The target is DNA primase from the Chryseobacterium group, possibly one domain of it, and the binder is a nanobody; residues are numbered sequentially along each chain.

Target sequence: MEITAIKERLSLSEVLQHYSLQPKNKMLKCFMHEDKTASLQVNLEKNFYKCHACGKTGDVIQFIEDYEKLTKHEAIKKAEGMTNPESALKNTSLGDTGDFG

Starting nanobody: QVQLAETGGGLVQPGGARTLSCAASESLSNFWFMGWYRQAPGKPRELVAEIADDDNTFYGDSLKGRFTISRDNAANTVNLQMNNLAPEDTALYYCNAESIEYSRLVAYWGQGTQVTVSS

Predicted structure:
């Protein structure tokens, strides 16, 4: 599955639900550090996030990469598995070029 | 193409107040965040205040309580109210806007407006 197709099918809401994260007023605790202060803001309409504490931003794939501390390749495979259970059984997207945008 | 125009800078006495205004060439609804940064000579640029499209606000650590950011949708401006100004607040103040474009966070900057707090 191409990276653009993954991003079209996988919402940030679904990713947050997968990790049992419930934003309050579009905010989450920063997951780069164990912090009691909510500093990570999500845009669920555009599926994007920004952490005001560390400046990290990204899309759904970057969120998975940052949250689980994966390589980009591993994060793409994880994201593909969230969008299509049948694809998770097979093996691979050829997730090659990433986003042009 | 996006243009940000700052106004309201100038010379201010210690303890004084000033309002900076940033007018955008596009609707404010096109931006996820708008805000203000400042840079004093010889220092790194630092966050002053930032307001999200849902009115969540964020302030630099040392500025909380003296500065207030707000959005005026009718005027299409983002404003920074600065109170109890001190010489340490002397800096070039930049308007910033950020939008999500094609899976990227794109930043736009104004030219800056100078605020000088004299003794």
């Amino acid at each position: 599955m191409e990276i653009t197709a993954i991003k079209e099918r996988l919402s940030l809401s679904e990713v947050l639900q997968h990790y049992s994260l419930q934003p309050k007023n579009k905010m989450l605790k920063c997951f780069m550090h164990e912090d009691k202060t909510a500093s990570l803001q999500v845009n669920l309409e555009k599926n994007f996030y920004k952490c005001h504490a560390c400046g990290k931003t990204g899309d759904v794939i970057q969120f998975i990469e940052d949250y689980e501390k994966l390589t980009k390749h591993e994060a793409i495979k994880k994201a593909e598995g969230m969008t299509n259970p049948e694809s998770a059984l097979k093996n691979t997207s050829l997730g090659d070029t990433g986003d042009f945008g | 193409q996006v243009q940000l125009a700052e106004t309201g800078g100038g010379l201010v006495q210690p303890g004084g107040a000033r309002t900076l205004s940033c007018a955008a060439s596009e609707s404010l609804s096109n931006f996820w965040f708008m805000g203000w940064y400042r840079q004093a000579p010889g220092k790194p640029r630092e966050l002053v205040a930032e307001i999200a499209d849902d009115d969540n606000t964020f302030y630099g650590d040392s500025l909380k309580g003296r500065f207030t950011i707000s959005r005026d949708n009718a005027a299409n401006t983002v404003n920074l109210q600065m109170n109890n100004l001190a010489p340490e607040d002397t800096a070039l103040y930049y308007c910033n806007a950020e939008s999500i474009e094609y899976s990227r966070l794109v930043a736009y900057w104004g030219q800056g407006t100078q605020v000088t707090v004299s003794s």

Every structure and every binding effect below is computed in silico, judged by a model rather than measured in a laboratory.

## Candidate 1: E98T and R104T

The template, meaning the best design so far, is the starting nanobody, and both mutations fall in its CDR3. Variant E98T plus R104T is annotated, by prediction, as strongly affinity-lowering, so the template stays. In the template, Glu98 forms a salt bridge with target Lys50, while Arg104 only grazes target Phe48. The variant's placement is too uncertain to read new contacts. Both replacements are smaller, so lost bulk may contribute, but the pair cannot say which mutation matters more.

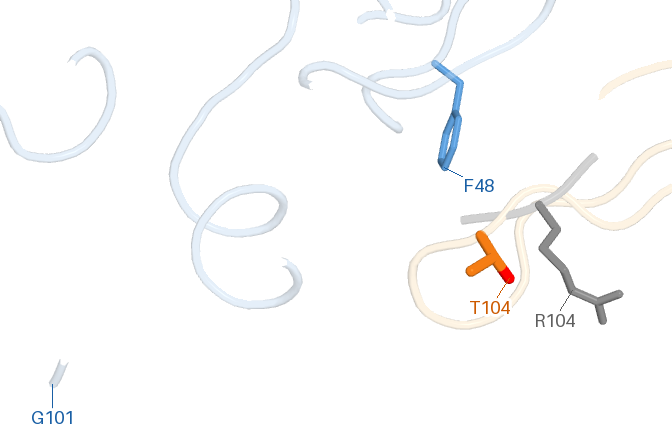
R104T near target Phe48 and Gly101, with the old side chain in gray, the new one in orange and the target's residues in blue. Each close-up shows one of several predicted models, with close polar atoms joined by dashes; a bond that most other predictions lack is treated as absent in the text.

## Candidate 2: W32Y and F58L

One mutation sits in CDR1, the other in CDR2. Grafting W32Y and F58L onto the template is predicted to loosen its grip on the target greatly, and the template is kept. Trp32 lies against a broad patch of the target: Gln41, Val42, Asn43, Phe48, Tyr49 and Lys50. Phe58 rests on Met27, Gln41 and His52. The model gives no dependable placement for the variant. Together the two mutations reduce the aromatic surface on offer, a plausible reason for the drop, though their shares cannot be separated.

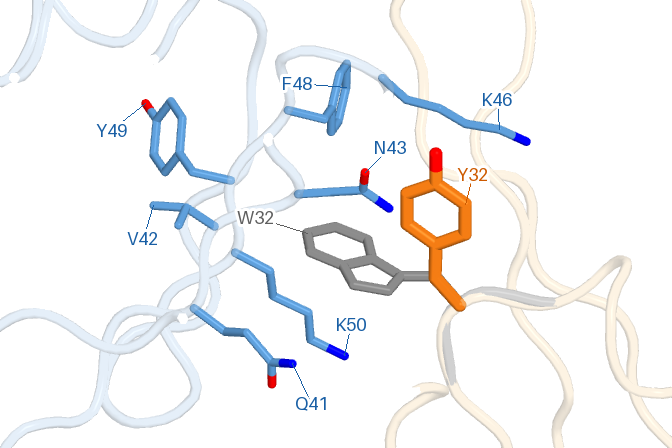
W32Y laid onto the template's pose, with target Gln41, Val42, Asn43, Lys46, Phe48, Tyr49 and Lys50.

## Candidate 3: S103K and L105I

Both mutations are in CDR3. With S103K and L105I in place, the target is expected to be engaged worse than by the template, which remains in use. Ser103 sits at the margin, lightly touching target Lys7, Phe48 and Asp59, while Leu105 rests against Thr57. The variant's contacts cannot be read with confidence. A new positive charge near Lys7 may be unwelcome, although Asp59 close by could offset it. Leucine to isoleucine changes shape rather than polarity, and the pair leaves its effect unresolved.

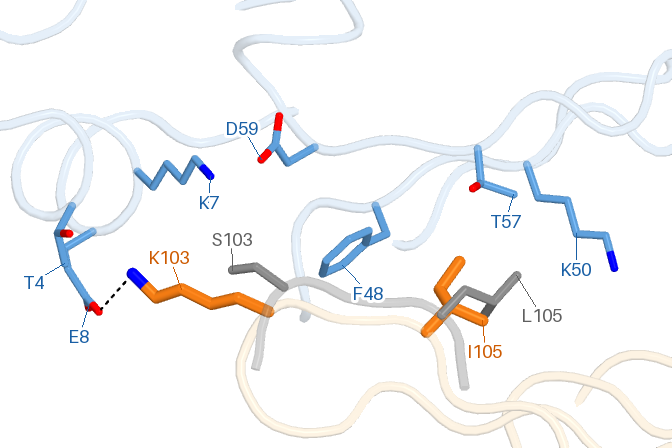
L105I and S103K, with target Thr4, Lys7, Glu8, Phe48, Lys50, Thr57 and Asp59.

## Candidate 4: S103N

This candidate changes CDR3 position 103 alone. Our model suggests that S103N does not noticeably affect recognition of the target, and the template carries on unchanged. Asn103 keeps only a light touch on target Phe48, giving up the slight contacts with Lys7 and Asp59. Elsewhere, binder Asn56 loses its hydrogen bond to the backbone of target Asn25. The likely lesson is that a modest, neutral polar swap matters little at a position that contributes so little contact.

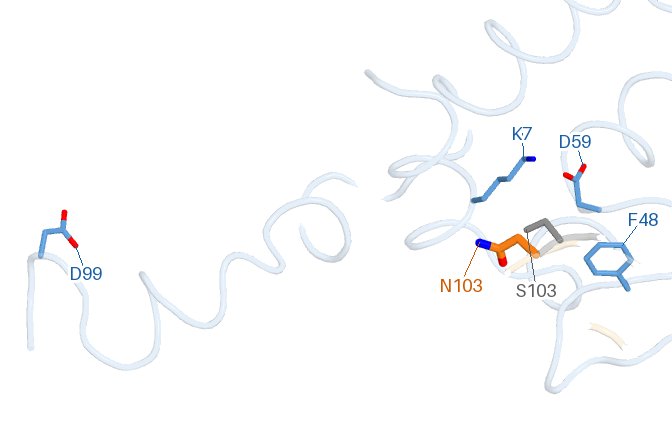
S103N, with target Lys7, Phe48, Asp59 and Asp99.

## Candidate 5: F33K

Position 33 is in CDR1. Variant F33K is annotated, by prediction, as strongly affinity-lowering, and the template is retained. Phe33 lies against target Gln41, Lys50 and His52. With lysine there, the model no longer settles on a reliable placement. The mutation trades an aromatic ring for a positive charge beside the target's own Lys50, so charge repulsion is a reasonable inference, along with the loss of nonpolar surface.

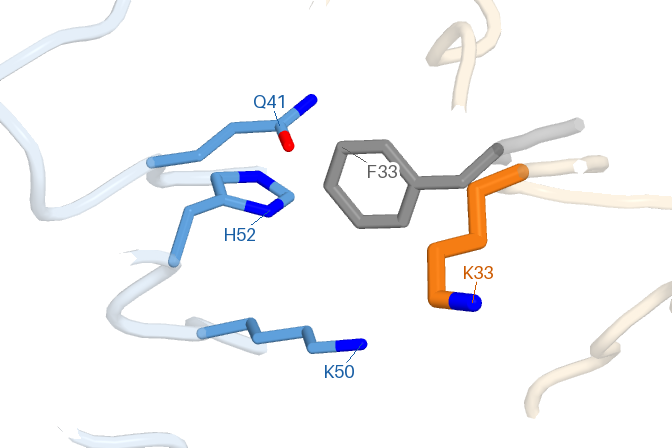
F33K, with target Gln41, Lys50 and His52.

## Candidate 6: D54E

Position 54 is in CDR2. Grafting D54E onto the template is predicted to improve its grip on the target, so the variant becomes the new template. Asp54 touches target Lys26 and hydrogen-bonds to Gln41. Glu54 gives up that hydrogen bond but forms a salt bridge with Lys26 and also touches Asn25. Nearby, binder Asp53 gains its own salt bridge with Lys26, and Asn56 now contacts Met27. The longer side chain probably helps the same negative charge to reach the lysine.

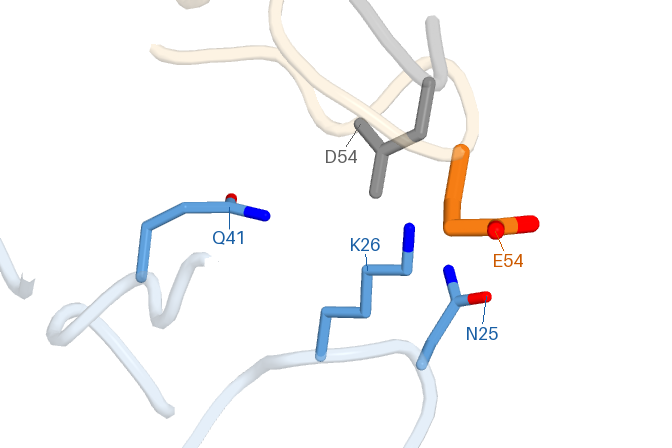
D54E, with target Asn25, Lys26 and Gln41.

## Candidate 7: N56L

This mutation is also in CDR2. With N56L in place, the target is expected to be engaged about as well as by the template, which is therefore kept. Asn56 hydrogen-bonds to target Asn25, including its backbone, and touches Met27. Leu56 keeps only the Met27 contact, as expected of a side chain that cannot hydrogen-bond. Around it, Phe33 loses Gln41, and Glu54 loses its close packing with Asn25 and Lys26. In return, Asp53 gains a hydrogen bond to Gln41 and Phe58 reaches Ser39. These gains and losses may roughly cancel.

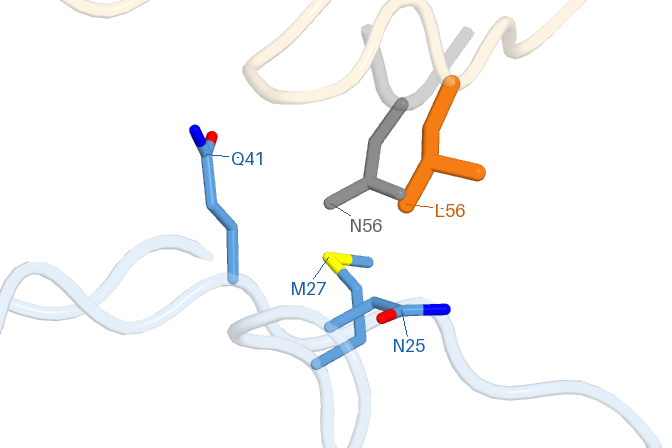
N56L, with target Asn25, Met27 and Gln41.

## Candidate 8: F33L

Here CDR1 position 33 receives a nonpolar residue without a ring. Our model suggests that F33L hinders recognition of the target, and the template stands. Leu33 still contacts target Lys50 and His52 but no longer Gln41. The backbone of Trp32 gains a hydrogen bond to Gln41, which evidently does not make up the difference. Leucine preserves the nonpolar character, so the missing aromatic surface is the likelier cause.

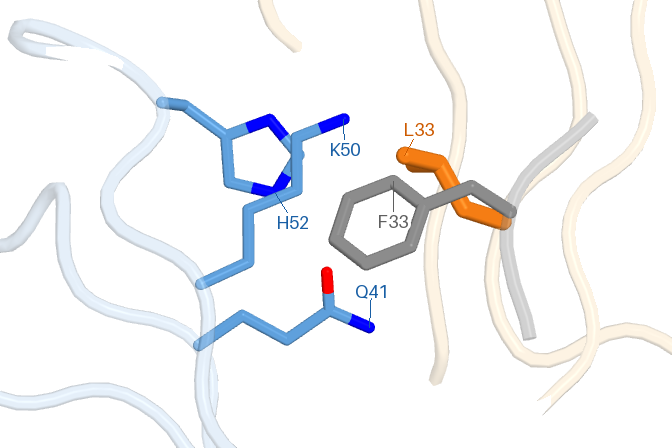
F33L, with target Gln41, Lys50 and His52.

## Candidate 9: E98D

In CDR3, this mutation keeps the negative charge on a shorter side chain. Variant E98D is annotated, by prediction, as affinity-lowering, and the template is unchanged. Both Glu98 and Asp98 form a salt bridge with target Lys50, so the listed contacts do not explain the decline. The shorter reach of aspartate may make the same pairing less favorable, but that is only an inference.

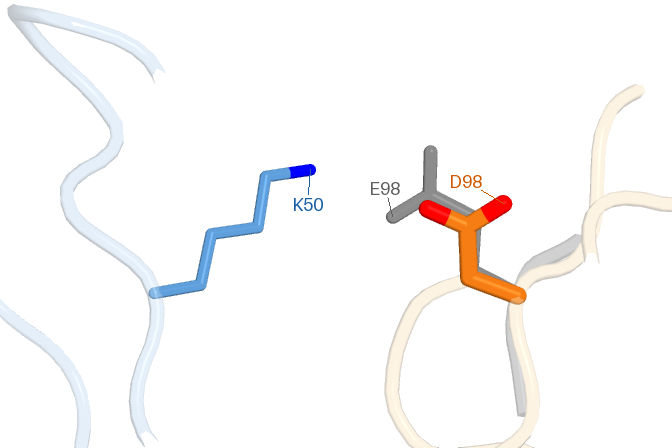
E98D, with target Lys50.

## Candidate 10: N56D and F58N

Both mutations are in CDR2. Grafting N56D and F58N onto the template is predicted to loosen its grip on the target greatly, so neither is carried forward. Asn56 hydrogen-bonds to target Asn25 and touches Met27; Phe58 lies against Met27 and His52. The variant's own contacts are too uncertain to interpret. Replacing an aromatic ring with a polar side chain beside Met27 is a plausible problem, but the pair does not isolate it from the added charge at position 56.

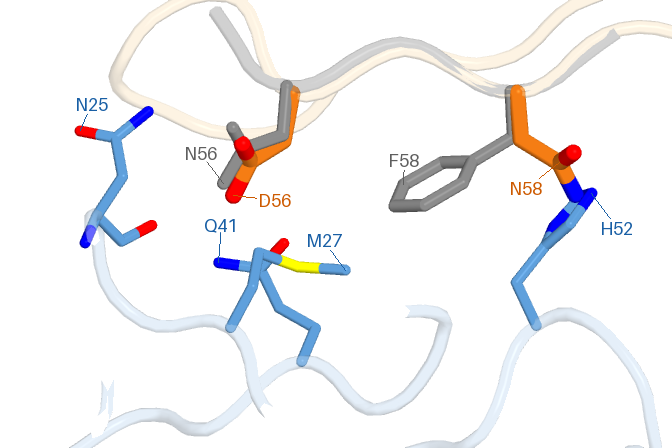
N56D and F58N laid onto the template's pose, with target Asn25, Met27, Gln41 and His52.

## Candidate 11: R104F

This candidate changes CDR3 position 104 alone. With R104F in place, the target is expected to be engaged about as well as by the template, which stays. Arginine and phenylalanine alike make only slight contact with target Phe48. The salt bridge between Glu54 and Lys26 disappears, yet the prediction hardly moves. Position 104 seems too peripheral for this change of charge and aromaticity to count for much.

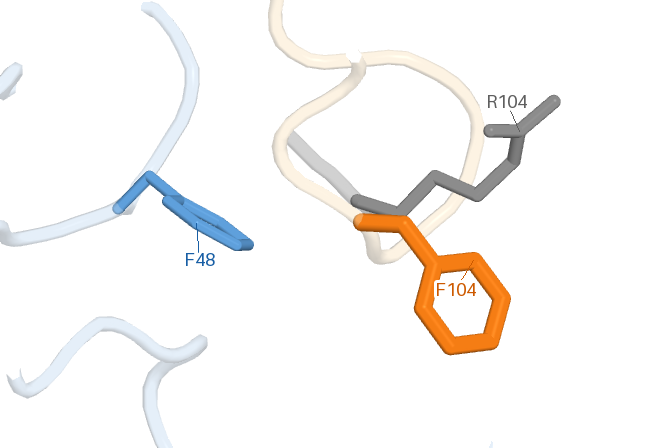
R104F, with target Phe48.

## Candidate 12: F58V

Now CDR2 position 58 is tested on its own. Our model suggests that F58V hinders recognition of the target, and the template is kept. Val58 still meets target His52 but loses Met27. The salt bridge between Glu54 and Lys26 is lost too, though R104F loses the same bridge without a clear penalty. The smaller, ringless side chain at position 58 is therefore the more likely reason.

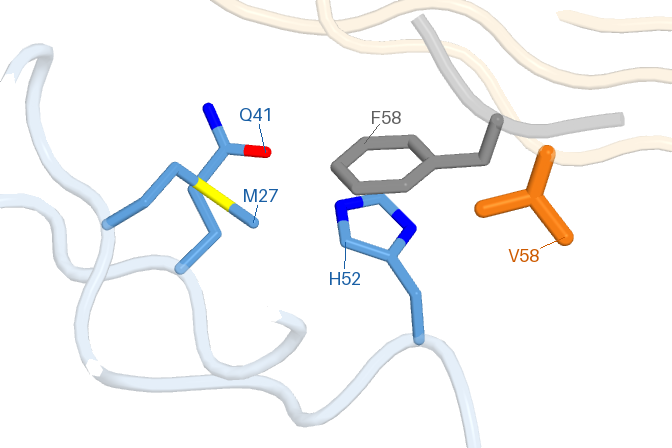
F58V, with target Met27, Gln41 and His52.

## Candidate 13: W32I

This mutation replaces the large CDR1 aromatic with a smaller nonpolar residue. Variant W32I is annotated, by prediction, as roughly affinity-preserving, so the template does not change. The binder shifts on the target. Ile32 contacts Asn43, Lys46 and Phe48, and its backbone hydrogen-bonds to Asn43. The backbone of Ser29 gains a hydrogen bond to Lys46, and Phe33 reaches Asn43 and Tyr49. Against this, Asp53 loses its salt bridge with Lys26, and Glu54 loses its packing with Asn25 and Lys26. The new contacts may compensate for the lost ones.

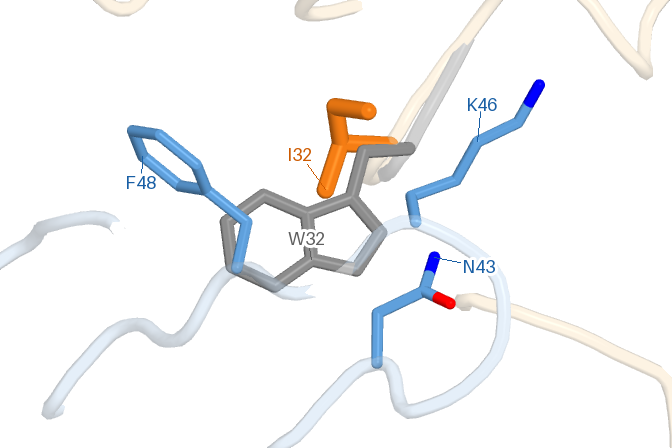
W32I, with the old binder laid onto the new pose and target Asn43, Lys46 and Phe48.

## Candidate 14: E98W

CDR3 position 98 now exchanges a charged side chain for a large aromatic one. Grafting E98W onto the template is predicted to improve its grip on the target, and the variant becomes the new template. The contacts do not explain why. The salt bridge from Glu98 to Lys50 is gone, and Trp98 makes no lasting contact with the target. Phe33 loses Gln41 and Glu54 loses Lys26, while Glu50 gains packing with His52 and Phe58 with Ser39. Those two gains look modest beside the losses.

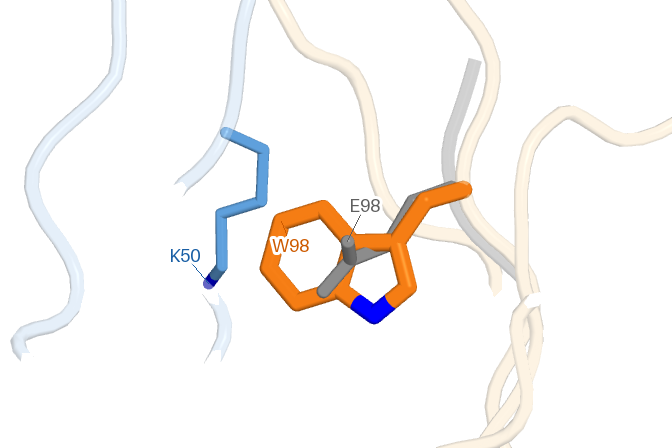
E98W, with target Lys50.

## Candidate 15: N56L

The earlier CDR2 mutation returns on a different template. With N56L in place, the target is expected to be engaged worse than by the template, which is kept. Here Asn56 only touches target Met27, and Leu56 does the same. Leu105 gains contact with Phe48, while Glu50 loses its packing with His52. That loss may contribute, but the contacts give no firm explanation. The same mutation was near neutral before, so its effect depends on the surrounding design.

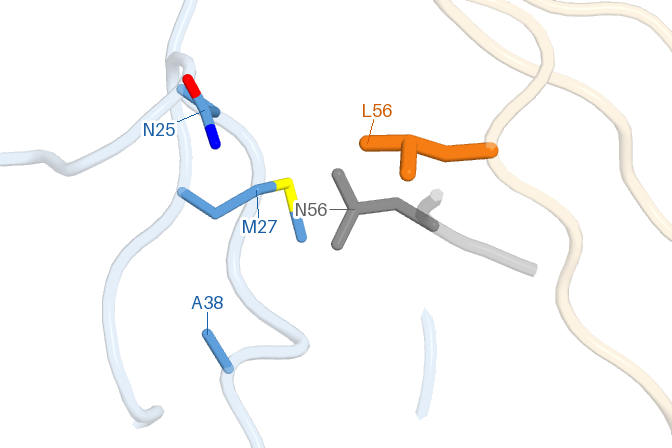
N56L, with target Asn25, Met27 and Ala38.

## Candidate 16: E54N and N56T

Both mutations are in CDR2. Our model suggests that E54N with N56T enhances recognition of the target, and the pair enters the template. Glu54 has no lasting target contact in this context. Asn54 hydrogen-bonds to the backbone of target Asn25 and touches Met27, whereas Thr56 only grazes Met27. Ala52 also gains contact with Gln41. A neutral polar side chain at position 54 plausibly suits that hydrogen bond, but the pair does not separate the two contributions.

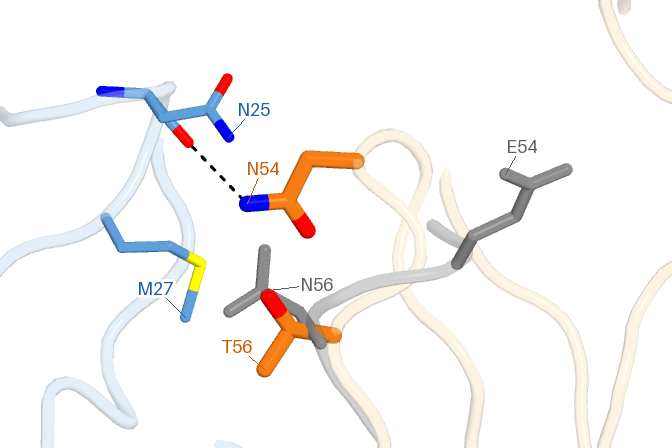
E54N and N56T, with the old binder laid onto the new pose and target Asn25 and Met27.

## What this target wants from a binder

The last candidate is the overall best, predicted to bind far better than the starting nanobody. It differs from the start by D54N, N56T and E98W.

Final nanobody: QVQLAETGGGLVQPGGARTLSCAASESLSNFWFMGWYRQAPGKPRELVAEIADNDTTFYGDSLKGRFTISRDNAANTVNLQMNNLAPEDTALYYCNAWSIEYSRLVAYWGQGTQVTVSS

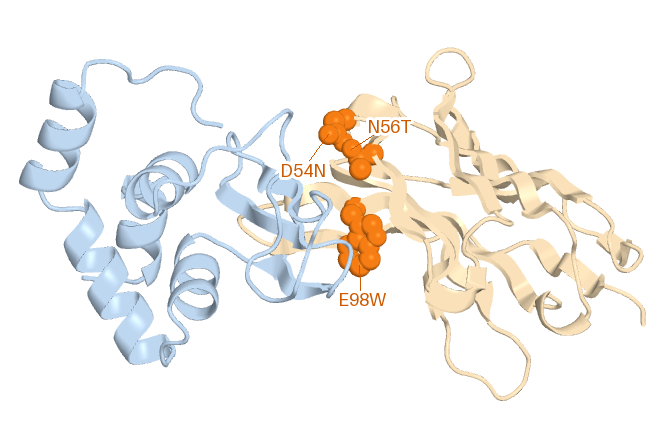
The whole final complex, with the target in pale blue, the binder in pale orange and the side chains that differ from the start as orange spheres.

The predictions favor phenylalanine at positions 33 and 58, which lie against His52, with Lys50 also beside Phe33 and Ser39 beside Phe58. Smaller nonpolar replacements weaken both sites, and lysine at 33 fares much worse. Trp32 covers the widest patch, from Gln41 to Lys50, yet isoleucine is tolerated when the binder shifts, so an aromatic there is useful rather than proven essential.

Position 54 favors a polar side chain suited to its surroundings: glutamate helps when it reaches Lys26, and asparagine, tested only alongside N56T, when it meets the Asn25 backbone. At 56, leucine brings no gain, and threonine's own share is unknown. At 98, tryptophan is favored over glutamate and aspartate for reasons the contacts do not show. Positions 103 and 104 tolerate single changes.

Glu50, Ala52, Asp53 and Ile100 also touch the target in the final model but are never varied, so keeping them is prudent rather than tested. Leu105, beside Thr57, is changed only together with S103K, so its own preference stays open. Above all, the predictions advise against placing a positive charge beside Lys50 or trimming the aromatic rings at 33 and 58.